The target was mitochondrial cardiolipin hydrolase from Gnathostomata.

Target sequence: MGRLRWRVAAAVLPWVLRWLRYGRRRRRLRREVLFFPSQVTCTEALLRAPGAAPSALPDSCPCGLPHGESSLSRLMRALLAARVSLELCLFAFSSPQLGRAVQLLHQRGVRVRVVTDCDYIGPPGSTRSHLVLSAGIQVRHDQDLGYMHHKFAVVDRRVLITGSLNWTTQAIQNNRENVLIMEDDEYVRLFLEEFERIWEEFNPRKYTFFPQKKKSH

Starting minibinder sequence: MKPIEELLKDKEKMEEFFKYIRENHIHFKNAKIEDYEPYHAEKDEKTGGYFIALIDKEGSLYYFYWKP

Computed backbone of the complex, before any changes:
Amino acid sequence: MGRLRWRVAAAVLPWVLRWLRYGRRRRRLRREVLFFPSQVTCTEALLRAPGAAPSALPDSCPCGLPHGESSLSRLMRALLAARVSLELCLFAFSSPQLGRAVQLLHQRGVRVRVVTDCDYIGPPGSTRSHLVLSAGIQVRHDQDLGYMHHKFAVVDRRVLITGSLNWTTQAIQNNRENVLIMEDDEYVRLFLEEFERIWEEFNPRKYTFFPQKKKSH
Amino acid sequence: MKPIEELLKDKEKMEEFFKYIRENHIHFKNAKIEDYEPYHAEKDEKTGGYFIALIDKEGSLYYFYWKP
């Protein structure tokens, strides 16, 4: 009478295989650190084909830059992996490369929200944020409430990116910085809660407690 | 004189700006002037273009660079 044992094994095996796959996936949770300054490398091929391996990219182009992986390109890959959502809480955001990566995500339908300091909003090639010129991205910024000095991102409500790095060319190319990229359900929740607190605080239509501070003699 | 006040006074410039954003920003293809308020406008003396911020009814800001 082995038919019952076979029917039980057939019904349980898919669940067991899924459970084993789930366990191995949990043990391979991303935990990575990047150190800066980053080598200056070509990022154009990465922007055209975000999933492409570095070896599949052209060896040269008119840009005149080295090709290969750098701390910047690894950070860009972490952003470009977004499929659903991206929250950015950045004191300064003017990097053309990181700005372009976020613009591509937005154009592909990723829901992007940006909190930044108001002094870093500007056009490409300025000292201000490049990103906010990509219309359709929701942005909020400090309204004289103090410094918002965070440097974190949350990708797909699953991956936390945080560290010392301002997203500026100066910091990327010349500064000693660190960035952690990690999957952790608890820390992602805590950073998303912090993002939402700041997001609501920086709503311009809720800034009724400051209008009178403009009076001067 | 403030760029926001100049923008609000110039109906033709407002319509020209919205034509620009409809043509150049896919998320604004069907944008209507009445759905937004001018929040901030300033001229970039370095490039001669304008930084223009719109605010929607929910409080979200949208920044544009426009060089007519």

All structures and changes in binding described here were predicted by computation, and none was checked by experiment.

The first variant carried I55Q, in the binder's second strand, where isoleucine had rested against the target's Pro204 and Arg205. It was predicted to stick less well than the starting design, which remained the reference, the best design so far. No reliable pose emerged, but a polar amide probably suited the proline ring less than a hydrocarbon did.

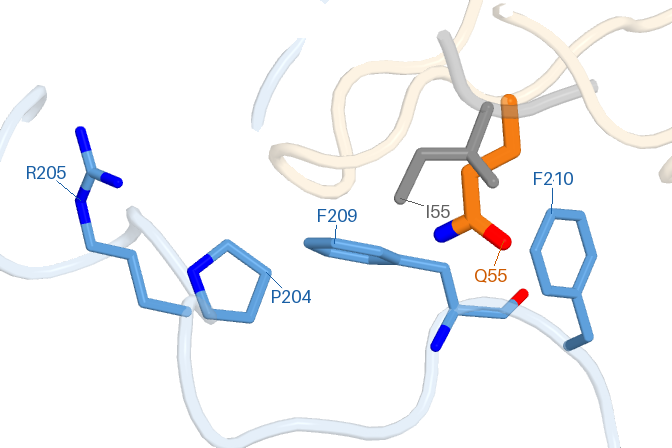
I55Q near target Pro204, Arg205, Phe209 and Phe210, with the old side chain gray, the new one orange and target residues blue. Dashes in these pictures mark polar contacts in a single prediction; the text goes by what most predictions agree on, which may be fewer bonds.

Y39L/K57E replaced a first-strand tyrosine that hydrogen-bonded to target Gln143 and touched Pro204, and a loop lysine whose backbone bonded to target Arg205. The pair left the predicted hold looser and was dropped. The binding geometry was uncertain, and although leucine cannot make tyrosine's hydrogen bond, either substitution could have been responsible.

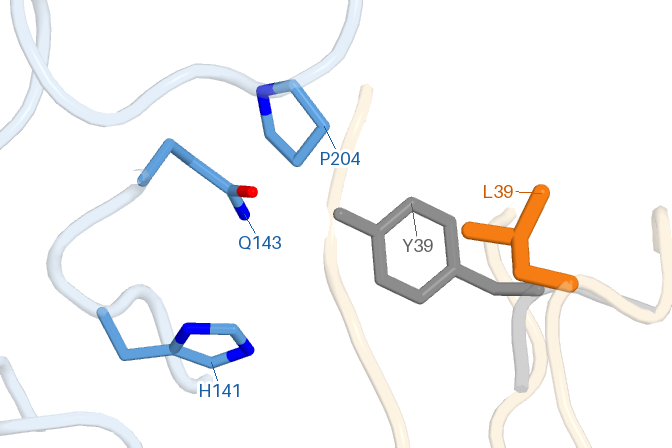
Y39L, laid onto the earlier design's pose, beside target His141, Gln143 and Pro204.

In F51Y/L61Y, the binder's second-strand Phe51 had only grazed target Gly122 and Arg128, while its third-strand Leu61 paired backbones with target Val139 and lay against His141 and Pro204. The substitutions yielded a tighter predicted binder, which became the reference. Binder Tyr51 reached target Pro124 and Leu131, and binder Tyr61 kept leucine's contacts while adding packing against target Val139 and a hydrogen bond to Gln143. Broader surface coverage may explain the gain, though neither tyrosine was introduced alone.

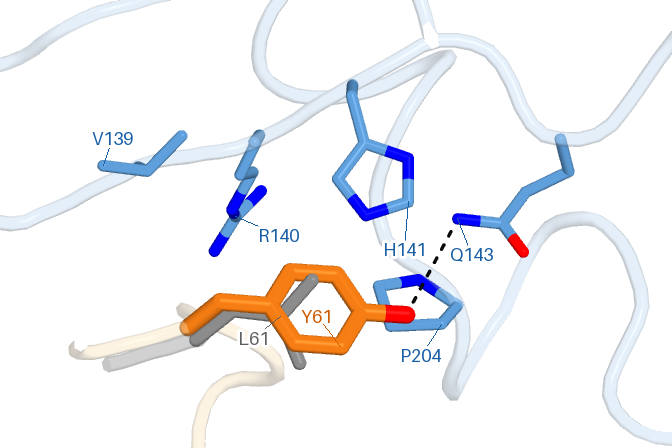
L61Y among target Val139, Arg140, His141, Gln143 and Pro204.

S60I changed a third-strand serine that hydrogen-bonded to the target's Gln138 and Arg140. The binder bearing it was computed to stick far better than the reference, and it was carried forward. Ile60 lay against target Gln138 and Trp199, while the backbone of binder Gly59 picked up a bond to target Arg140. Covering the tryptophan with a nonpolar side chain was probably worth more than serine's hydrogen bonds, for which water competes.

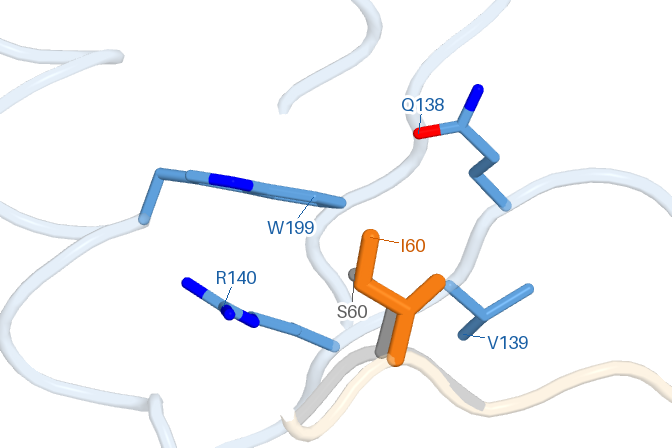
S60I beside target Gln138, Val139, Arg140 and Trp199.

Y61S removed the binder ring that covered target Val139, His141 and Pro204. This left the modelled hold far looser, and Tyr61 stayed. The variant could not be placed with confidence. Since serine can offer the same backbone hydrogen bonding, the loss most likely reflected the missing side-chain packing.

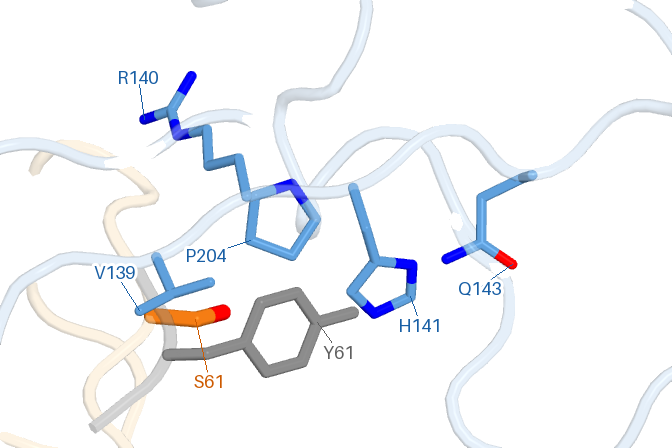
Y61S with target Val139, His141, Gln143 and Pro204.

I60N/Y61S combined that serine with replacement of the isoleucine lying on target Gln138 and Trp199. It yielded a far weaker predicted binder and was set aside. There was no dependable pose to inspect, and because Y61S had been so costly alone, the result said little about asparagine.

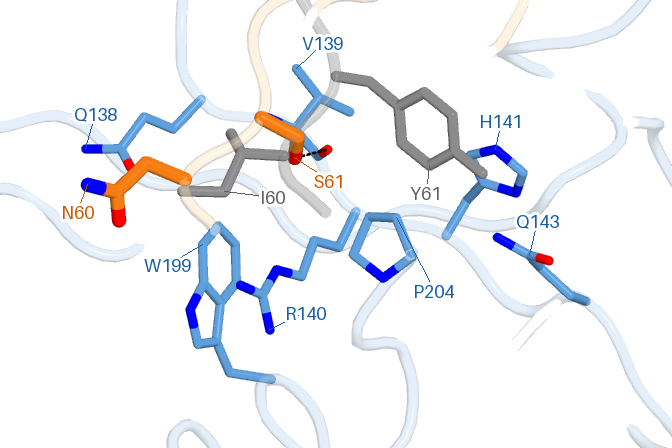
I60N/Y61S facing target Gln138, Val139, His141, Trp199 and Pro204.

G59N added a side chain at the start of the binder's third strand, where glycine's backbone bonded to target Arg140. This variant was predicted to bind far worse than the reference, so glycine was retained. Its placement was unresolved, but the position may need glycine's small size or its unusual backbone freedom.

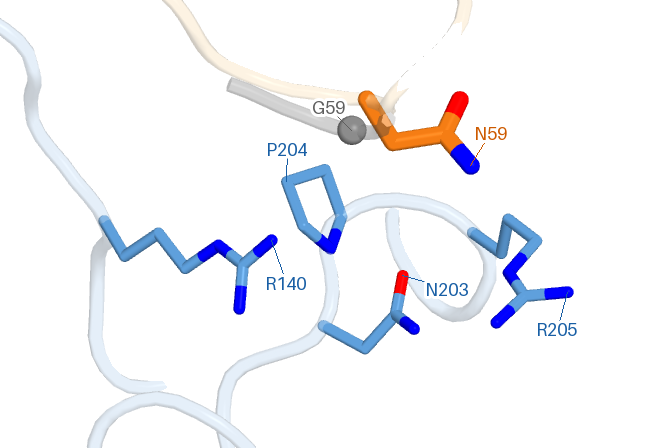
G59N near target Arg140, Asn203, Pro204 and Arg205.

K57D/G59V altered the same glycine along with the loop lysine whose backbone engaged target Arg205. The computed grip became far looser, and neither substitution was kept. Binder Asp57 preserved its backbone bond, but Val59 touched target Pro204 instead of bonding to Arg140. Binder Glu37 also lost its salt bridge to target Arg205, and binder Ile55 came off target Pro204. A side chain at 59 may again have disturbed the local fit, although the charge reversal could have contributed.

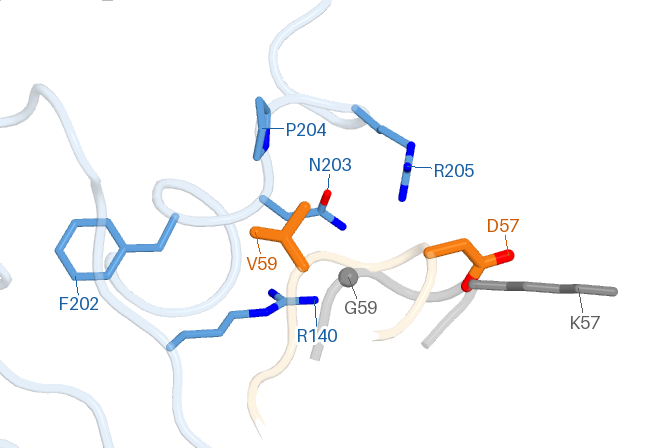
K57D/G59V alongside target Arg140, Phe202, Pro204 and Arg205.

D56W/I60N exchanged a second-strand aspartate, bonded through its backbone to target Arg205, and the isoleucine covering target Gln138 and Trp199. The result was a much looser binder in the prediction, leaving the reference unchanged. Binder Trp56 kept the backbone bond, and Asn60 hydrogen-bonded to target Gln138 and Arg140 while still touching Trp199. However, the binder's Lys57 and Glu58 lost their backbone bonds to the target. This fitted a preference for a nonpolar residue at 60, but the bulky tryptophan might equally have displaced the loop.

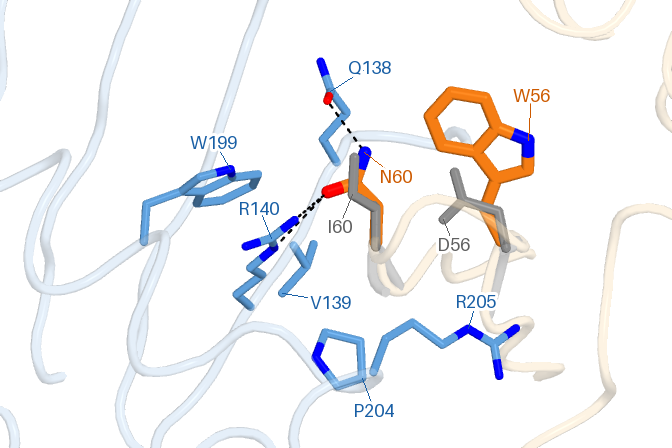
D56W/I60N with target Gln138, Arg140, Trp199 and Arg205.

H25V/H40D replaced a loop histidine that touched target Ala135 and bonded to its backbone, and a first-strand histidine with no lasting target contact. The variant was expected to stick about as well as the reference and was not adopted. Binder Val25 only brushed target His106 and Ala135, while binder His27 gained a hydrogen bond to that histidine, perhaps offsetting the loss.

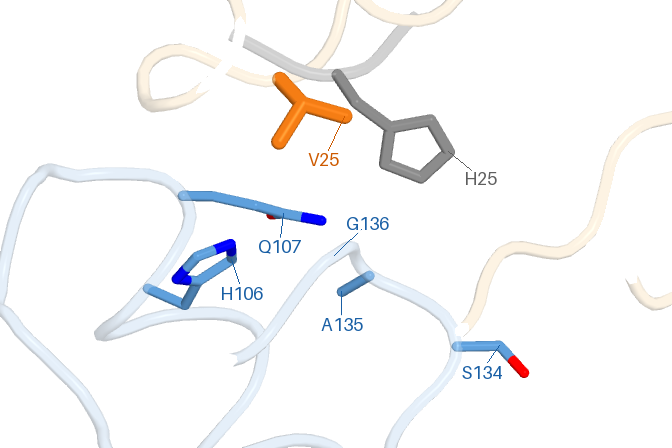
H25V near target His106, Gln107 and Ala135.

I55W/Y61T changed two binder residues that leaned on target Pro204, the tyrosine also covering Val139 and His141. It left the predicted hold far weaker and was discarded. No trustworthy pose was obtained. Losing the ring at 61 could have sufficed, as with serine, so the effect of tryptophan remained unknown.

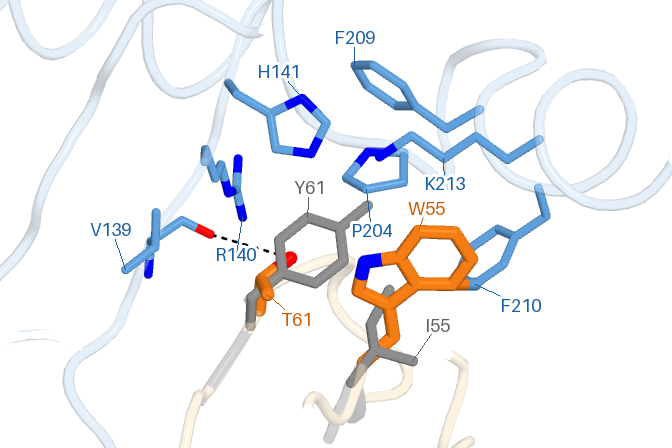
I55W/Y61T among target Val139, His141, Pro204, Phe209 and Phe210.

I55M/F64M put methionines in place of the isoleucine on target Pro204 and the third-strand phenylalanine on target Gly136. Together they yielded a looser modelled binder, and the reference stood. Binder Met55 touched target Pro204 and Arg205, and binder Met64 still met target Gly136, but the neighbouring binder Tyr63 lost its backbone bond to target Ala135. Flexible methionines may have supported the strand pairing less well than the stiffer originals.

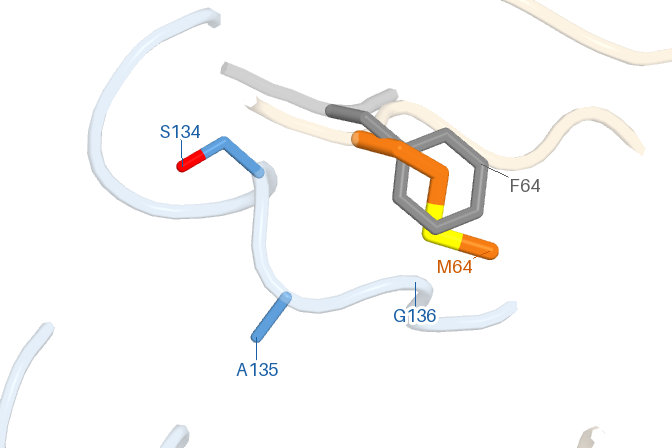
F64M beside target Ser134, Ala135 and Gly136.

H25F/E37I removed the histidine bonded to target Ala135 and the first-strand glutamate that formed a salt bridge with target Arg205. This binder was predicted to stick far worse and was not pursued. Its pose was uncertain. Position 25 had accepted valine in an earlier pair, which cast suspicion on the lost charge, though phenylalanine might simply have been too large.

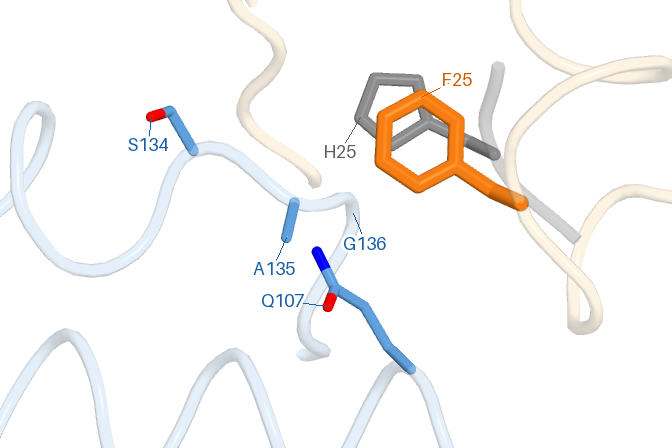
H25F near target Gln107, Ser134, Ala135 and Gly136.

Y63L replaced a third-strand tyrosine that nestled against target Ile121 and Val139 and paired backbones with Ala135 and Gly136. The substitution loosened the computed hold, so tyrosine was kept. Leucine maintained the backbone pairing but met target His130 and Ser134 instead, suggesting that the longer aromatic side chain was needed to reach the hydrophobic patch.

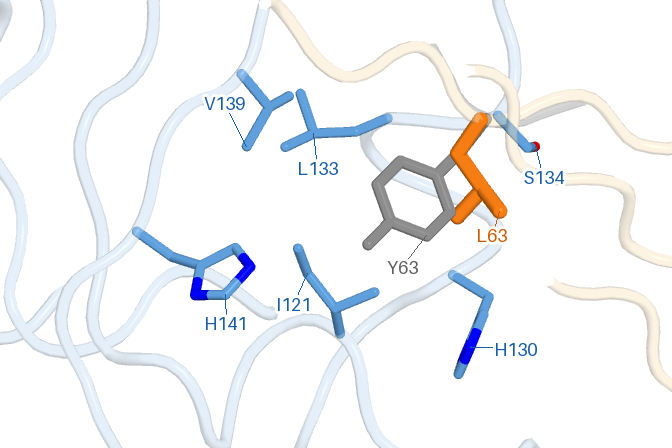
Y63L among target Ile121, His130, Ser134 and Val139.

I26V/I60H shortened a loop isoleucine touching target Gln107 and replaced the one against target Gln138 and Trp199. It gave a far looser predicted binder and was dropped. No convincing pose was available, and valine's share was unknown, but histidine was another polar residue at 60 in a design that fared worse than one with isoleucine.

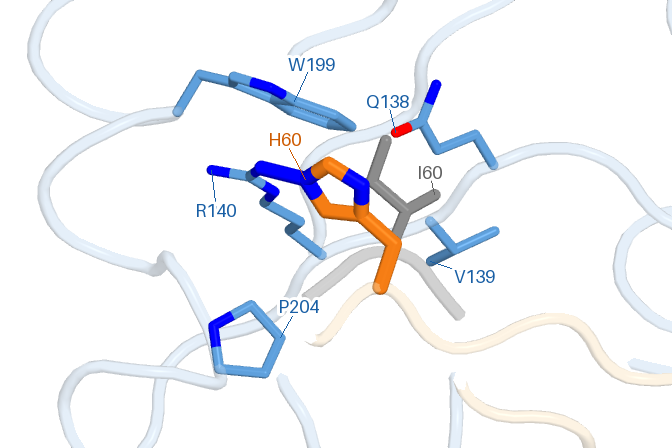
I60H beside target Gln138, Arg140 and Trp199.

F28L/E58D changed two binder loop residues, a phenylalanine resting on target Gly136 and a glutamate whose backbone bonded to target Arg140. The variant was predicted to stick better than the reference and took its place. Asp58 kept the backbone bond, while Leu28 scarcely reached the target's glycine. Nearby, binder His25 gained a hydrogen bond to target His106, and binder His27 bonded to the backbone of target Gly109 and lay against Arg111, as some older loop contacts disappeared. The smaller leucine may have let this loop resettle, but the two substitutions were not separated.

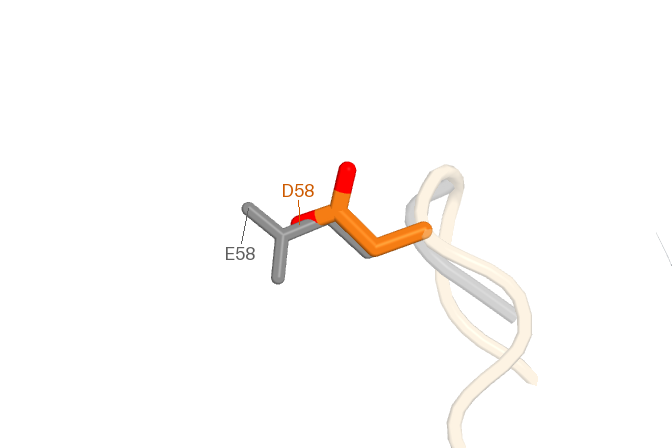
E58D on the binder, with no target residue close enough to be drawn.

The best design overall carried F28L/F51Y/E58D/S60I/L61Y. It had a confidently modelled interface and was predicted to bind far better than the starting design.

Final sequence: MKPIEELLKDKEKMEEFFKYIRENHIHLKNAKIEDYEPYHAEKDEKTGGYYIALIDKDGIYYYFYWKP

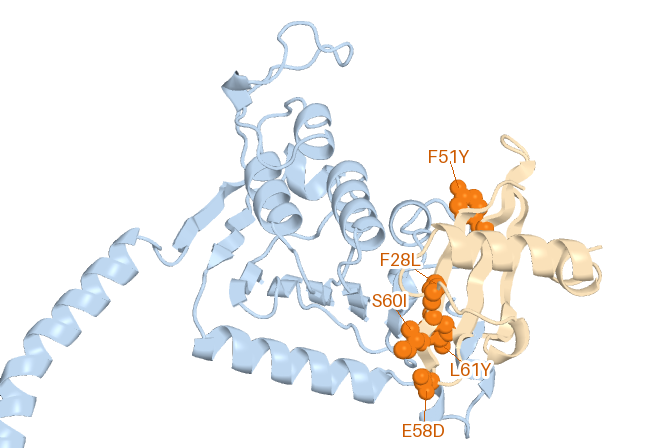
The whole final complex, with the target pale blue, the binder pale orange and side chains that differ from the start as orange spheres.

Against this target, the predictions favor a binder strand that pairs backbones with target Ala135, Gly136 and Val139 and covers the surrounding surface with substantial side chains. That means a nonpolar residue such as isoleucine at binder position 60 against target Trp199, tyrosine at 61 over target His141 and Pro204, and tyrosine at 63 reaching target Ile121 and Val139. Binder position 59 is best left as glycine, bonded to target Arg140, and 55 as isoleucine against target Pro204.

With less certainty, because the evidence came from paired substitutions, the predictions favor binder Glu37 opposite target Arg205, binder Tyr51 on target Pro124, and the binder's Leu28, Tyr39, Asp58 and Phe64. They argue against adding a side chain at 59, shrinking the rings at 61 or 63, and trading nonpolar packing at 55 or 60 for polar groups, even ones that can form extra hydrogen bonds.